How does an antibody grip a surface where charged side chains, which favor water, lie beside prolines, leucines and aromatic rings, which favor burial? This site on an HNH domain-containing protein from the Terrabacteria group poses that problem.

Target sequence: MAKTSKSANRCVYCGSEGPLTVDHVVPISRWREFGVRRMVLDNKSNRVWACLPCNHAKGSMSPQEWFERHPDYRERFLKEAKYLSDTVKRIAGLL

Starting antibody Fv: VH: QVQLVQSGAEVKKPGASVKVSCKASGYTFDEGVINWMRQAPGQGLEWMGWIDTYDGETTYADKFQGRVTFTLDTSISTAYMELSRLRSDDTAVYYCARYVLTEDKRADEKWGQGTLVTVSS VL: DVVMTQSPLSLPVTLGQPASISCRSSQSLLFVHGKSLLHWYLQKPGQSPQLLIYLASIRAWGVPDRFSGSGSGTDFTLKISRVEAEDVGVYYCMQVLPGSSTFGQGTKLEIK

The two are predicted to dock like this:
């Protein structure tokens, strides 16, 4: 994933300026469930900046589960995370 | 395993500057922030600020604004903290630290071993 | 600045007994998802600090379940259900609001 040089120092999901950490949009630990190799997910095209509370709340949820709980996060995510791979986007239900 | 290894102890005179290094290994360097803290002898911890290892953006605590500079050398996975116009009350152990997330999204935090900076006339 | 106030500052405890440390913030630390931006650290004698609890209530990786954190907003508590000899050291709370961070004064836990 490429992101803007700062991602505006804001969480890709909630937009807050809280402490930011890297989130793997499709959880790496569940690579078998999504039918891809681990290396496809352990890749910059699956990484975004998210605040620690969002990263924790998301945990190992699939992107689809996460966005069902937070439709407003999906809307912001689509605007901010434009450099994800087509594979990640497909798994996330964004294609 | 993540490690942060800091440069050795330093003795400085008032008015000088010091530059402390913090070398990271065992993780992807550009995936987080490095926080800097200090601890004067017999005292508590004090946050100095952080640097984003991806793009080099910094935040400095107000107390240190104008005297501290954080920099990176990403080619050797190293962060630096430089403190200028040293005073005797800058005598402290200086620490670098960063968050590390496990694959199940549980946080850990790795701290360097500390660098004693002594400022005396 | 956000002021973090710990009590007690000195805490002698008998091995095997519970311990409780309080931390109060001059401002609310409440953030998204009902989480508060507060961390707890232990600094054992001669060592660097180590993270114990983050976001007020979540144990960091590898931290035994005898440690628990609670509270929200401005009032927070760290509890140790049964103190062990390895728990000796100074405990700090830290607020991590955007823009700045502040530690409490520390609570020195000793075995009496």
């Amino acid at each position: 994933m490429a992101k803007t040089s700062k991602s505006a120092n804001r969480c890709v999901y909630c937009g807050s300026e809280g402490p930011l950490t890297v989130d793997h949009v499709v959880p790496i630990s569940r690579w078998r469930e999504f039918g891809v190799r681990r290396m496809v997910l352990d890749n910059k095209s699956n990484r975004v900046w998210a605040c620690l509370p969002c990263n924790h709340a998301k945990g190992s949820m699939s992107p689809q589960e996460w966005f069902e709980r937070h439709p407003d996060y999906r809307e912001r995510f689509l605007k901010e995370a434009k450099y994800l791979s087509d594979t990640v986007k497909r798994i996330a239900g964004l294609l | 395993q993540v490690q942060l290894v800091q440069s050795g102890a330093e003795v400085k005179k008032p008015g000088a500057s010091v530059k402390v290094s913090c070398k990271a290994s065992g993780y992807t360097f550009d995936e987080g922030v490095i926080n800097w803290m200090r601890q004067a002898p017999g005292q508590g911890l004090e946050w100095m600020g952080w640097i984003d290892t991806y793009d080099g953006e910094t935040t400095y605590a107000d107390k240190f604004q104008g005297r501290v500079t954080f920099t990176l050398d990403t080619s050797i996975s190293t962060a630096y903290m430089e403190l200028s116009r040293l005073r005797s009350d800058d005598t402290a152990v200086y620490y670098c630290a960063r968050y590390v997330l496990t694959e199940d999204k549980r946080a850990d935090e790795k701290w360097g071993q500390g660098t004693l900076v002594t400022v005396s006339s | 600045d956000v002021v973090m106030t710990q009590s007690p500052l000195s805490l002698p405890v008998t091995l095997g007994q519970p311990a409780s440390i309080s931390c109060r913030s001059s401002q609310s630390l409440l953030f998204v998802h009902g989480k508060s931006l507060l961390h707890w650290y232990l600094q054992k004698p001669g060592q660097s600090p180590q993270l114990l609890i983050y976001l007020a209530s979540i144990r960091a990786w590898g931290v035994p379940d005898r440690f628990s954190g609670s509270g929200s907003g401005t009032d927070f508590t760290l509890k140790i259900s049964r103190v062990e000899a390895e728990d000796v050291g100074v405990y700090y709370c830290m607020q991590v609001l955007p823009g700045s961070s502040t530690f409490g004064q520390g609570t020195k836990l000793e075995i009496k």

All structures and binding effects here are computed, and none is measured. Binder residues carry H: or L: for the heavy or light chain, target residues have no prefix, and numbering runs sequentially along each chain. Each step mutates the best design so far, the parent, which stays unless a variant improves on it.

## Step 1: H:E103S/L:H33F

H:Glu103 in CDR-H3 forms a salt bridge with Arg38. L:His33 in CDR-L1 lies against Pro53, Cys54, Ala57, Trp66 and Tyr73, hydrogen-bonding to the last. In the model, do serine and phenylalanine tighten or loosen the complex?

Result: They loosen the modelled complex greatly. No reliable pose emerges, and the loss of either polar interaction could be responsible.

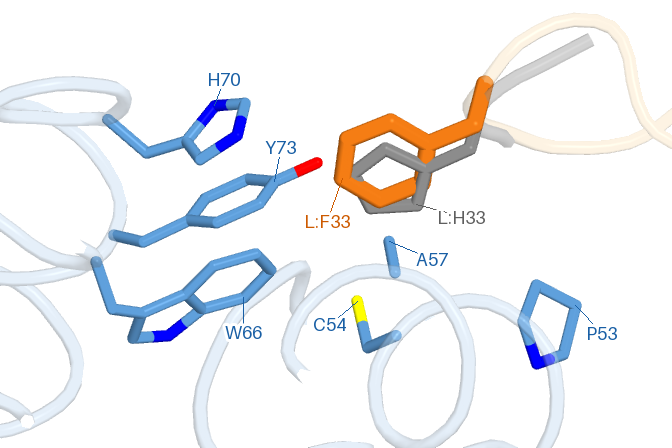
L:H33F near target Pro53, Trp66 and Tyr73, with the old side chain gray, the new one orange and target residues blue. These views use one predicted model apiece and draw its polar contacts as dashes; the discussion ignores those that don't recur across predictions.

## Step 2: H:K105L/L:I58Q

H:Lys105 in CDR-H3 pairs with Asp23, hydrogen-bonds to Asn55 and touches Gly59, close to the like-charged Lys58. L:Ile58 in CDR-L2 rests on His56. Would you expect leucine and glutamine to push affinity up or down?

Result: Down, by prediction. The pose is too uncertain to show why.

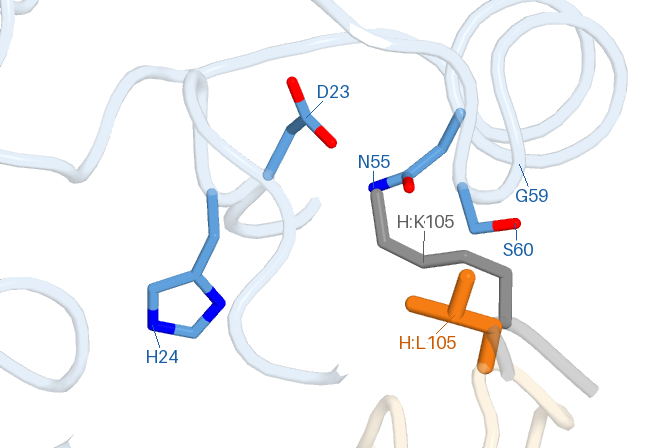
H:K105L beside target Asp23, Asn55 and Gly59.

## Step 3: L:H33I/L:H39L

Isoleucine replaces L:His33, the partner of Tyr73, and leucine replaces L:His39, which grazes Leu52. Would the binder hold on more firmly?

Result: No, less firmly in the model. L:Ile33 meets Cys54, Ala57, His70 and Tyr73, but loses Pro53, Trp66 and the hydrogen bond. A polar ring may suit this spot better, although the second mutation clouds that inference.

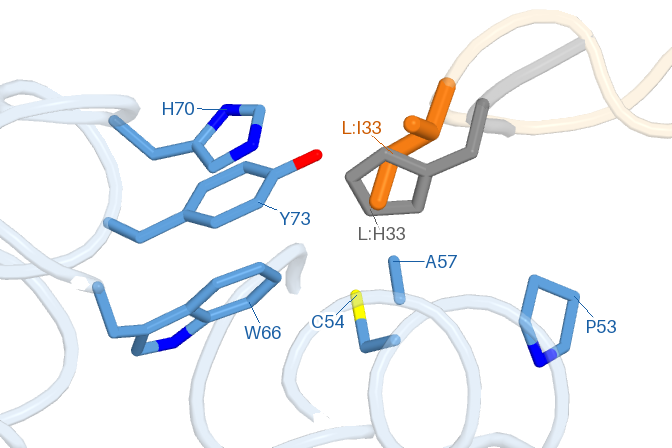
L:H33I among target Cys54, Ala57, His70 and Tyr73.

## Step 4: H:K105S/L:P98Y

H:Lys105 bridges to Asp23, while L:Pro98 in CDR-L3 touches Glu17. Are serine and tyrosine likely to reinforce the interaction?

Result: No, predicted binding stays about the same. The pose shifts, H:Ser105 hydrogen-bonds to the backbone of Gly59 and Ser60, and L:Tyr98 finds no lasting partner. The salt bridge seems replaceable, perhaps when other polar contacts compensate.

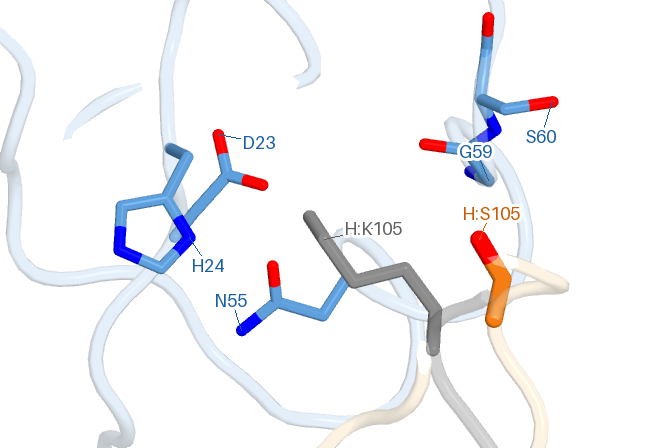
H:K105S beside target Asp23, Gly59 and Ser60.

## Step 5: H:E103A/L:F31M

H:Glu103 pairs with Arg38, and L:Phe31 in CDR-L1 covers Ser16, Gly18, Cys51 and Pro53. Would alanine and methionine be worth keeping?

Result: No, predicted binding declines. Alanine cannot form the salt bridge, a plausible cost, but there is no dependable pose and methionine may contribute.

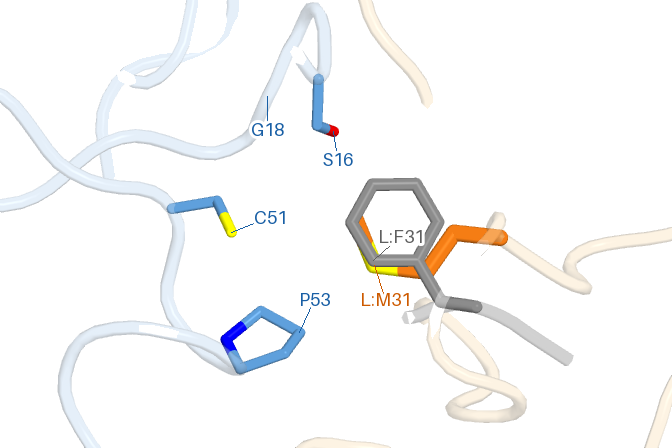
L:F31M near target Ser16, Gly18, Cys51 and Pro53.

## Step 6: L:L55Y

L:Leu55 in CDR-L2 sits against the nonpolar Leu52 and Pro53. Does tyrosine tighten or loosen the modelled complex?

Result: It loosens the modelled complex sharply. No trustworthy pose is available, but a long, rigid ring may not fit where leucine does.

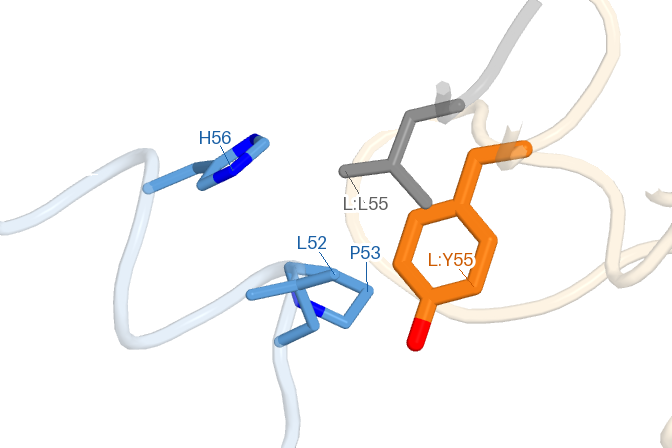
L:L55Y beside target Leu52, Pro53 and His56.

## Step 7: L:F31E

Glutamate puts a charge where the L:Phe31 ring spans Ser16, Gly18, Cys51 and Pro53. Which way do you think affinity moves?

Result: Neither way appreciably, by prediction. L:Glu31 keeps only Pro53 and its loop neighbors lose contacts, while the heavy chain gains Ala2, Ser5 and Asn55. These changes may offset one another.

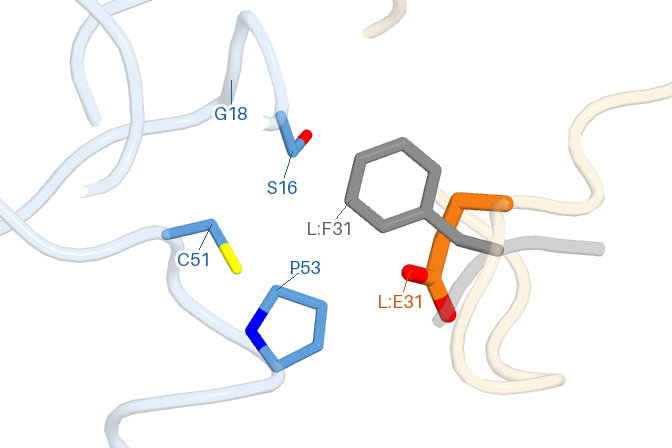
L:F31E near target Ser16, Gly18, Cys51 and Pro53.

## Step 8: L:V96P

L:Val96 in CDR-L3 only brushes Pro19. With proline here, would the binder hold on more firmly?

Result: Yes, more firmly in the model, and this becomes the parent. L:Pro96 settles against Pro19. L:Pro98 leaves Glu17, but the heavy chain gains contacts, including a salt bridge from H:Asp30 to Arg47. Proline's constrained backbone may help seat the loop.

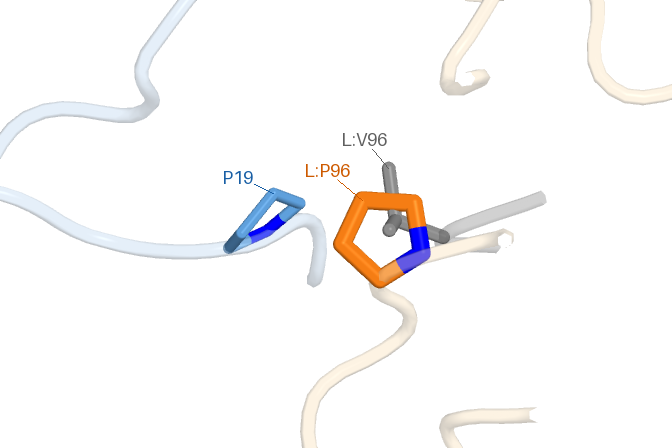
L:V96P beside target Pro19.

## Step 9: H:E57G

In this parent, H:Glu57 in CDR-H2 scarcely reaches Ser5 and Lys6. Is glycine likely to reinforce the interaction?

Result: Yes, it is predicted to, and the mutation is carried forward. H:Gly57 makes no stable contact, and H:Glu31 loses a hydrogen bond to His24, so the contacts do not explain the gain.

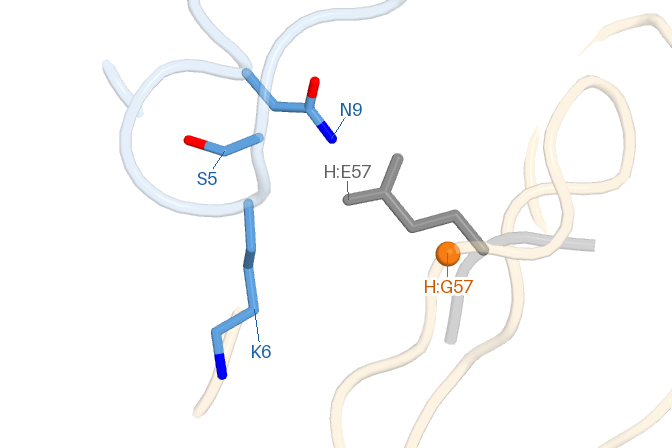
H:E57G near target Ser5, Lys6 and Asn9.

## Step 10: L:L37F

L:Leu37 in CDR-L1 touches both Pro19 and Pro53. Would the larger phenylalanine be worth adopting?

Result: No, predicted binding falls steeply. The ring still meets both prolines, while L:Phe31 loses Gly18. So small a change hardly explains the drop, though crowding is possible.

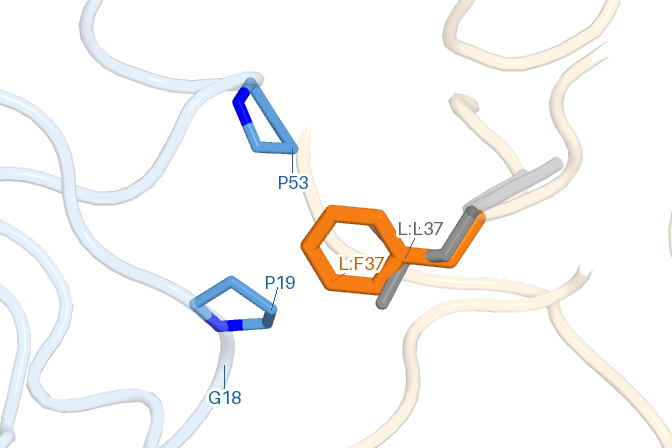
L:L37F beside target Gly18, Pro19 and Pro53.

## Step 11: H:A107L/L:I58N

H:Ala107 in CDR-H3 has no regular target partner, and L:Ile58 leans on His56. Do leucine and asparagine tighten or loosen the computed complex?

Result: They tighten the computed complex, and both join the parent. H:Leu107 reaches Leu52, while L:Asn58 and the framework residue L:Tyr54 hydrogen-bond to His56. Nonpolar burial, polar pairing or both could account for the gain.

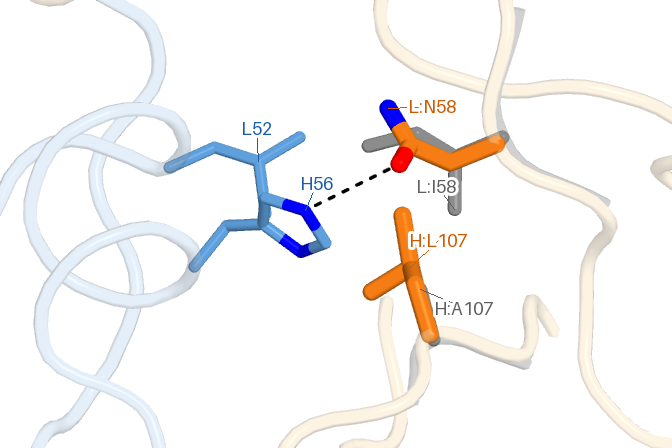
H:A107L/L:I58N with target Leu52 and His56.

## Step 12: L:S101Y

L:Ser101 in CDR-L3 makes no persistent contact with the target. In your view, does tyrosine raise or lower affinity?

Result: Neither, it seems from the prediction. L:Tyr101 merely skims Pro19, probably burying little, and contacts elsewhere are traded. The parent keeps serine.

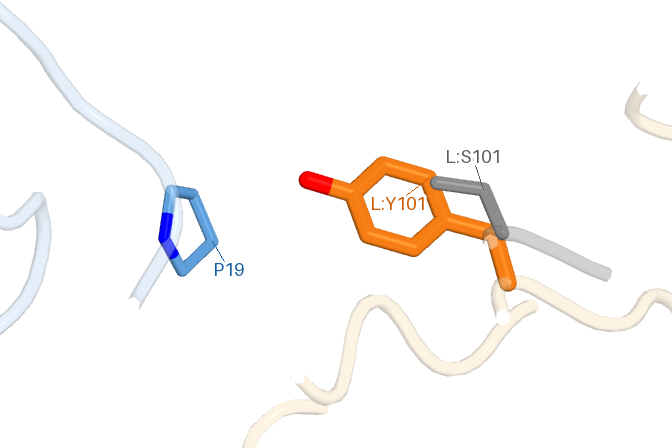
L:S101Y near target Pro19.

## Step 13: H:Y99F

H:Tyr99 in CDR-H3 lies against Thr21, and phenylalanine removes only its hydroxyl. Would the binder grip more firmly?

Result: No, far less firmly in the model. H:Phe99 no longer holds Thr21, and H:Trp50 loses Asn9. The hydroxyl may supply reach or position the ring, although no hydrogen bond from it to the target is evident.

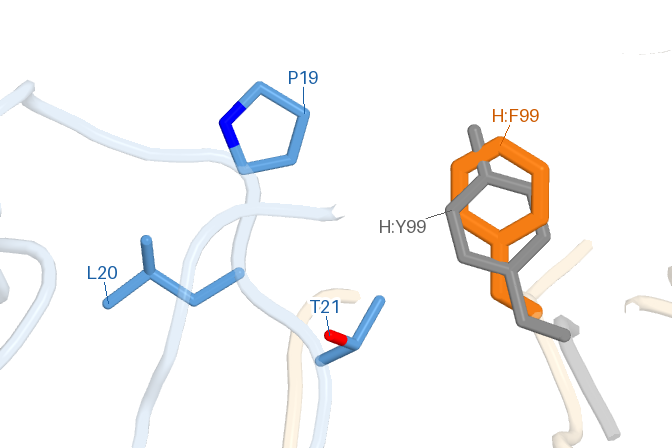
H:Y99F beside target Pro19, Leu20 and Thr21.

## Step 14: H:L101M/L:P96V

H:Leu101 in CDR-H3 touches Thr21, and L:Pro96 touches Pro19. Are methionine and a return to valine likely to reinforce the interaction?

Result: Yes, predicted binding strengthens, and both are kept. H:Met101 spans Thr21 and Asn55, L:Val96 retains Pro19, and H:Glu31 gains Thr4 and Val22. Methionine's flexible reach may help, but it is not tested alone. Proline appears unnecessary in this setting.

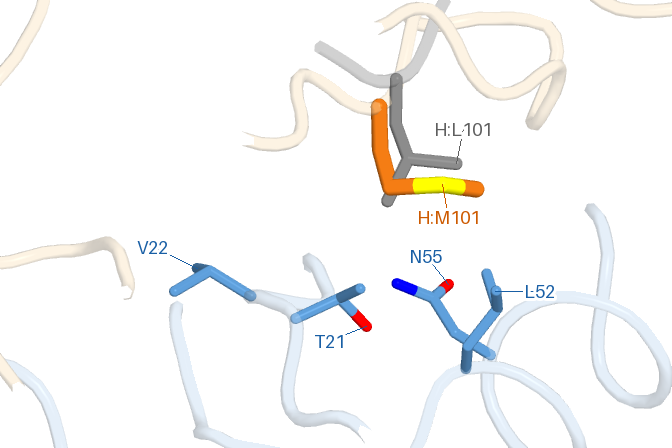
H:L101M among target Thr21, Val22, Leu52 and Asn55.

## Step 15: L:L55W

L:Leu55 now contacts Leu52, Pro53 and His56. Would tryptophan be worth keeping here?

Result: No, predicted binding declines severely. Tryptophan touches the same residues, but the binder shifts, breaking the links from H:Asp30 to Lys44 and H:Glu31 to Thr4 while forming others. As with tyrosine, excess bulk is a likely cause.

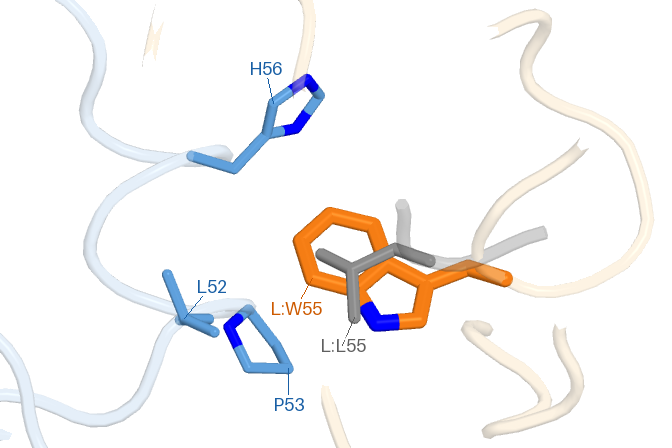
L:L55W beside target Leu52, Pro53 and His56.

## Step 16: H:V33F/H:E103G

H:Val33 in CDR-H1 rests on Trp49, while H:Glu103 touches Ile28 and pairs with Arg38. Do phenylalanine and glycine tighten or loosen the modelled complex?

Result: The modelled complex loosens. H:Phe33 keeps Trp49, H:Gly103 loses both partners, and H:Asp55 no longer pairs with Lys6. Losing the Arg38 bridge is again a suspect, though the added ring may also disturb its neighbors.

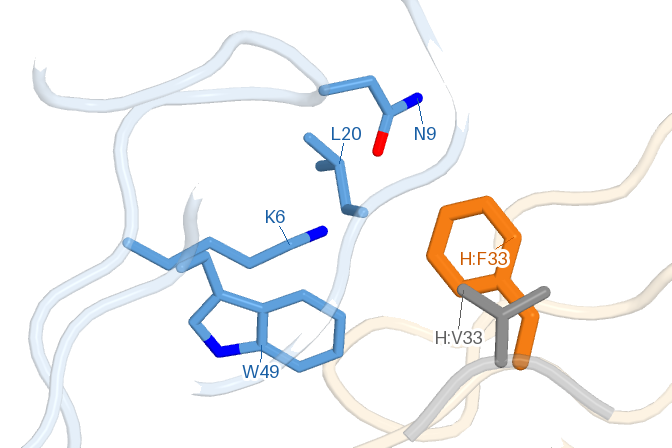
H:V33F near target Lys6, Asn9, Leu20 and Trp49.

## Step 17: H:Y99W

Tryptophan places a broader ring where H:Tyr99 meets Thr21. Would you call affinity up or down?

Result: Down, by prediction. H:Trp99 reaches Pro19, Thr21 and Leu52, but H:Val33 and H:Asp52 lose Trp49, and H:Glu31 loses packing with Thr4. The local gain seems to cost fit elsewhere.

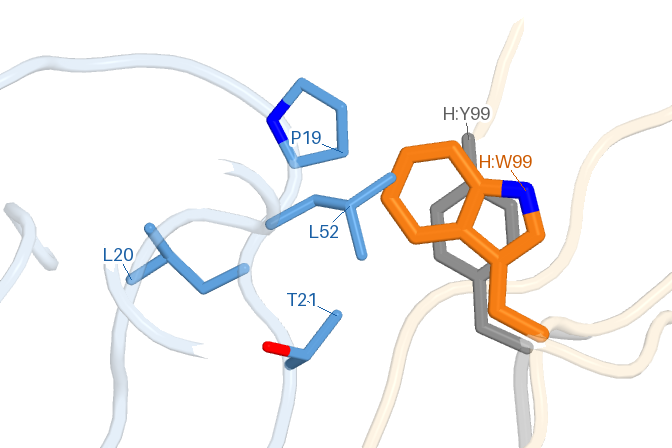
H:Y99W among target Pro19, Thr21 and Leu52.

## What the target asks of a binder

The best design overall comes from step 14. It differs from the start by H:E57G/H:L101M/H:A107L/L:I58N and is predicted to bind far better, with a confidently modelled interface.

Final sequence: VH: QVQLVQSGAEVKKPGASVKVSCKASGYTFDEGVINWMRQAPGQGLEWMGWIDTYDGGTTYADKFQGRVTFTLDTSISTAYMELSRLRSDDTAVYYCARYVMTEDKRLDEKWGQGTLVTVSS VL: DVVMTQSPLSLPVTLGQPASISCRSSQSLLFVHGKSLLHWYLQKPGQSPQLLIYLASNRAWGVPDRFSGSGSGTDFTLKISRVEAEDVGVYYCMQVLPGSSTFGQGTKLEIK

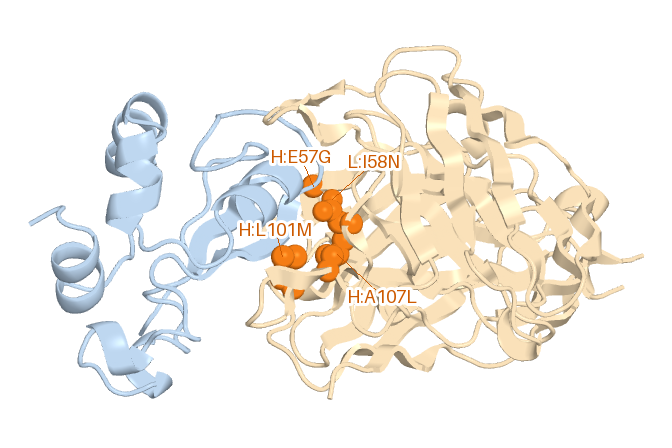
The whole final complex, with the target pale blue, the binder pale orange and side chains that differ from the start as orange spheres.

The predictions favor medium-sized aliphatic side chains over the nonpolar patch of Pro19, Leu52 and Pro53, supplied by L:Leu37, L:Leu55 and H:Leu107. Beside Thr21 they favor tyrosine specifically at H:99, with the flexible H:Met101 nearby. Polar partners border this patch, L:His33 for Tyr73 and L:Asn58 for His56. Acidic residues meet the target's positive charges, notably H:Glu103 at Arg38, along with those of CDR-H1 and CDR-H2 at Lys44, Arg47 and Lys6. The evidence for H:101, H:103, H:107, L:33 and L:58 comes only from paired mutations and is therefore less certain.

The models prefer glycine to glutamate at H:57 and tolerate some change at L:31, L:96, L:101 and H:105. They argue against aromatic bulk at L:37 or L:55, against trimming or enlarging H:Tyr99 and, more tentatively, against giving up H:Glu103 or L:His33.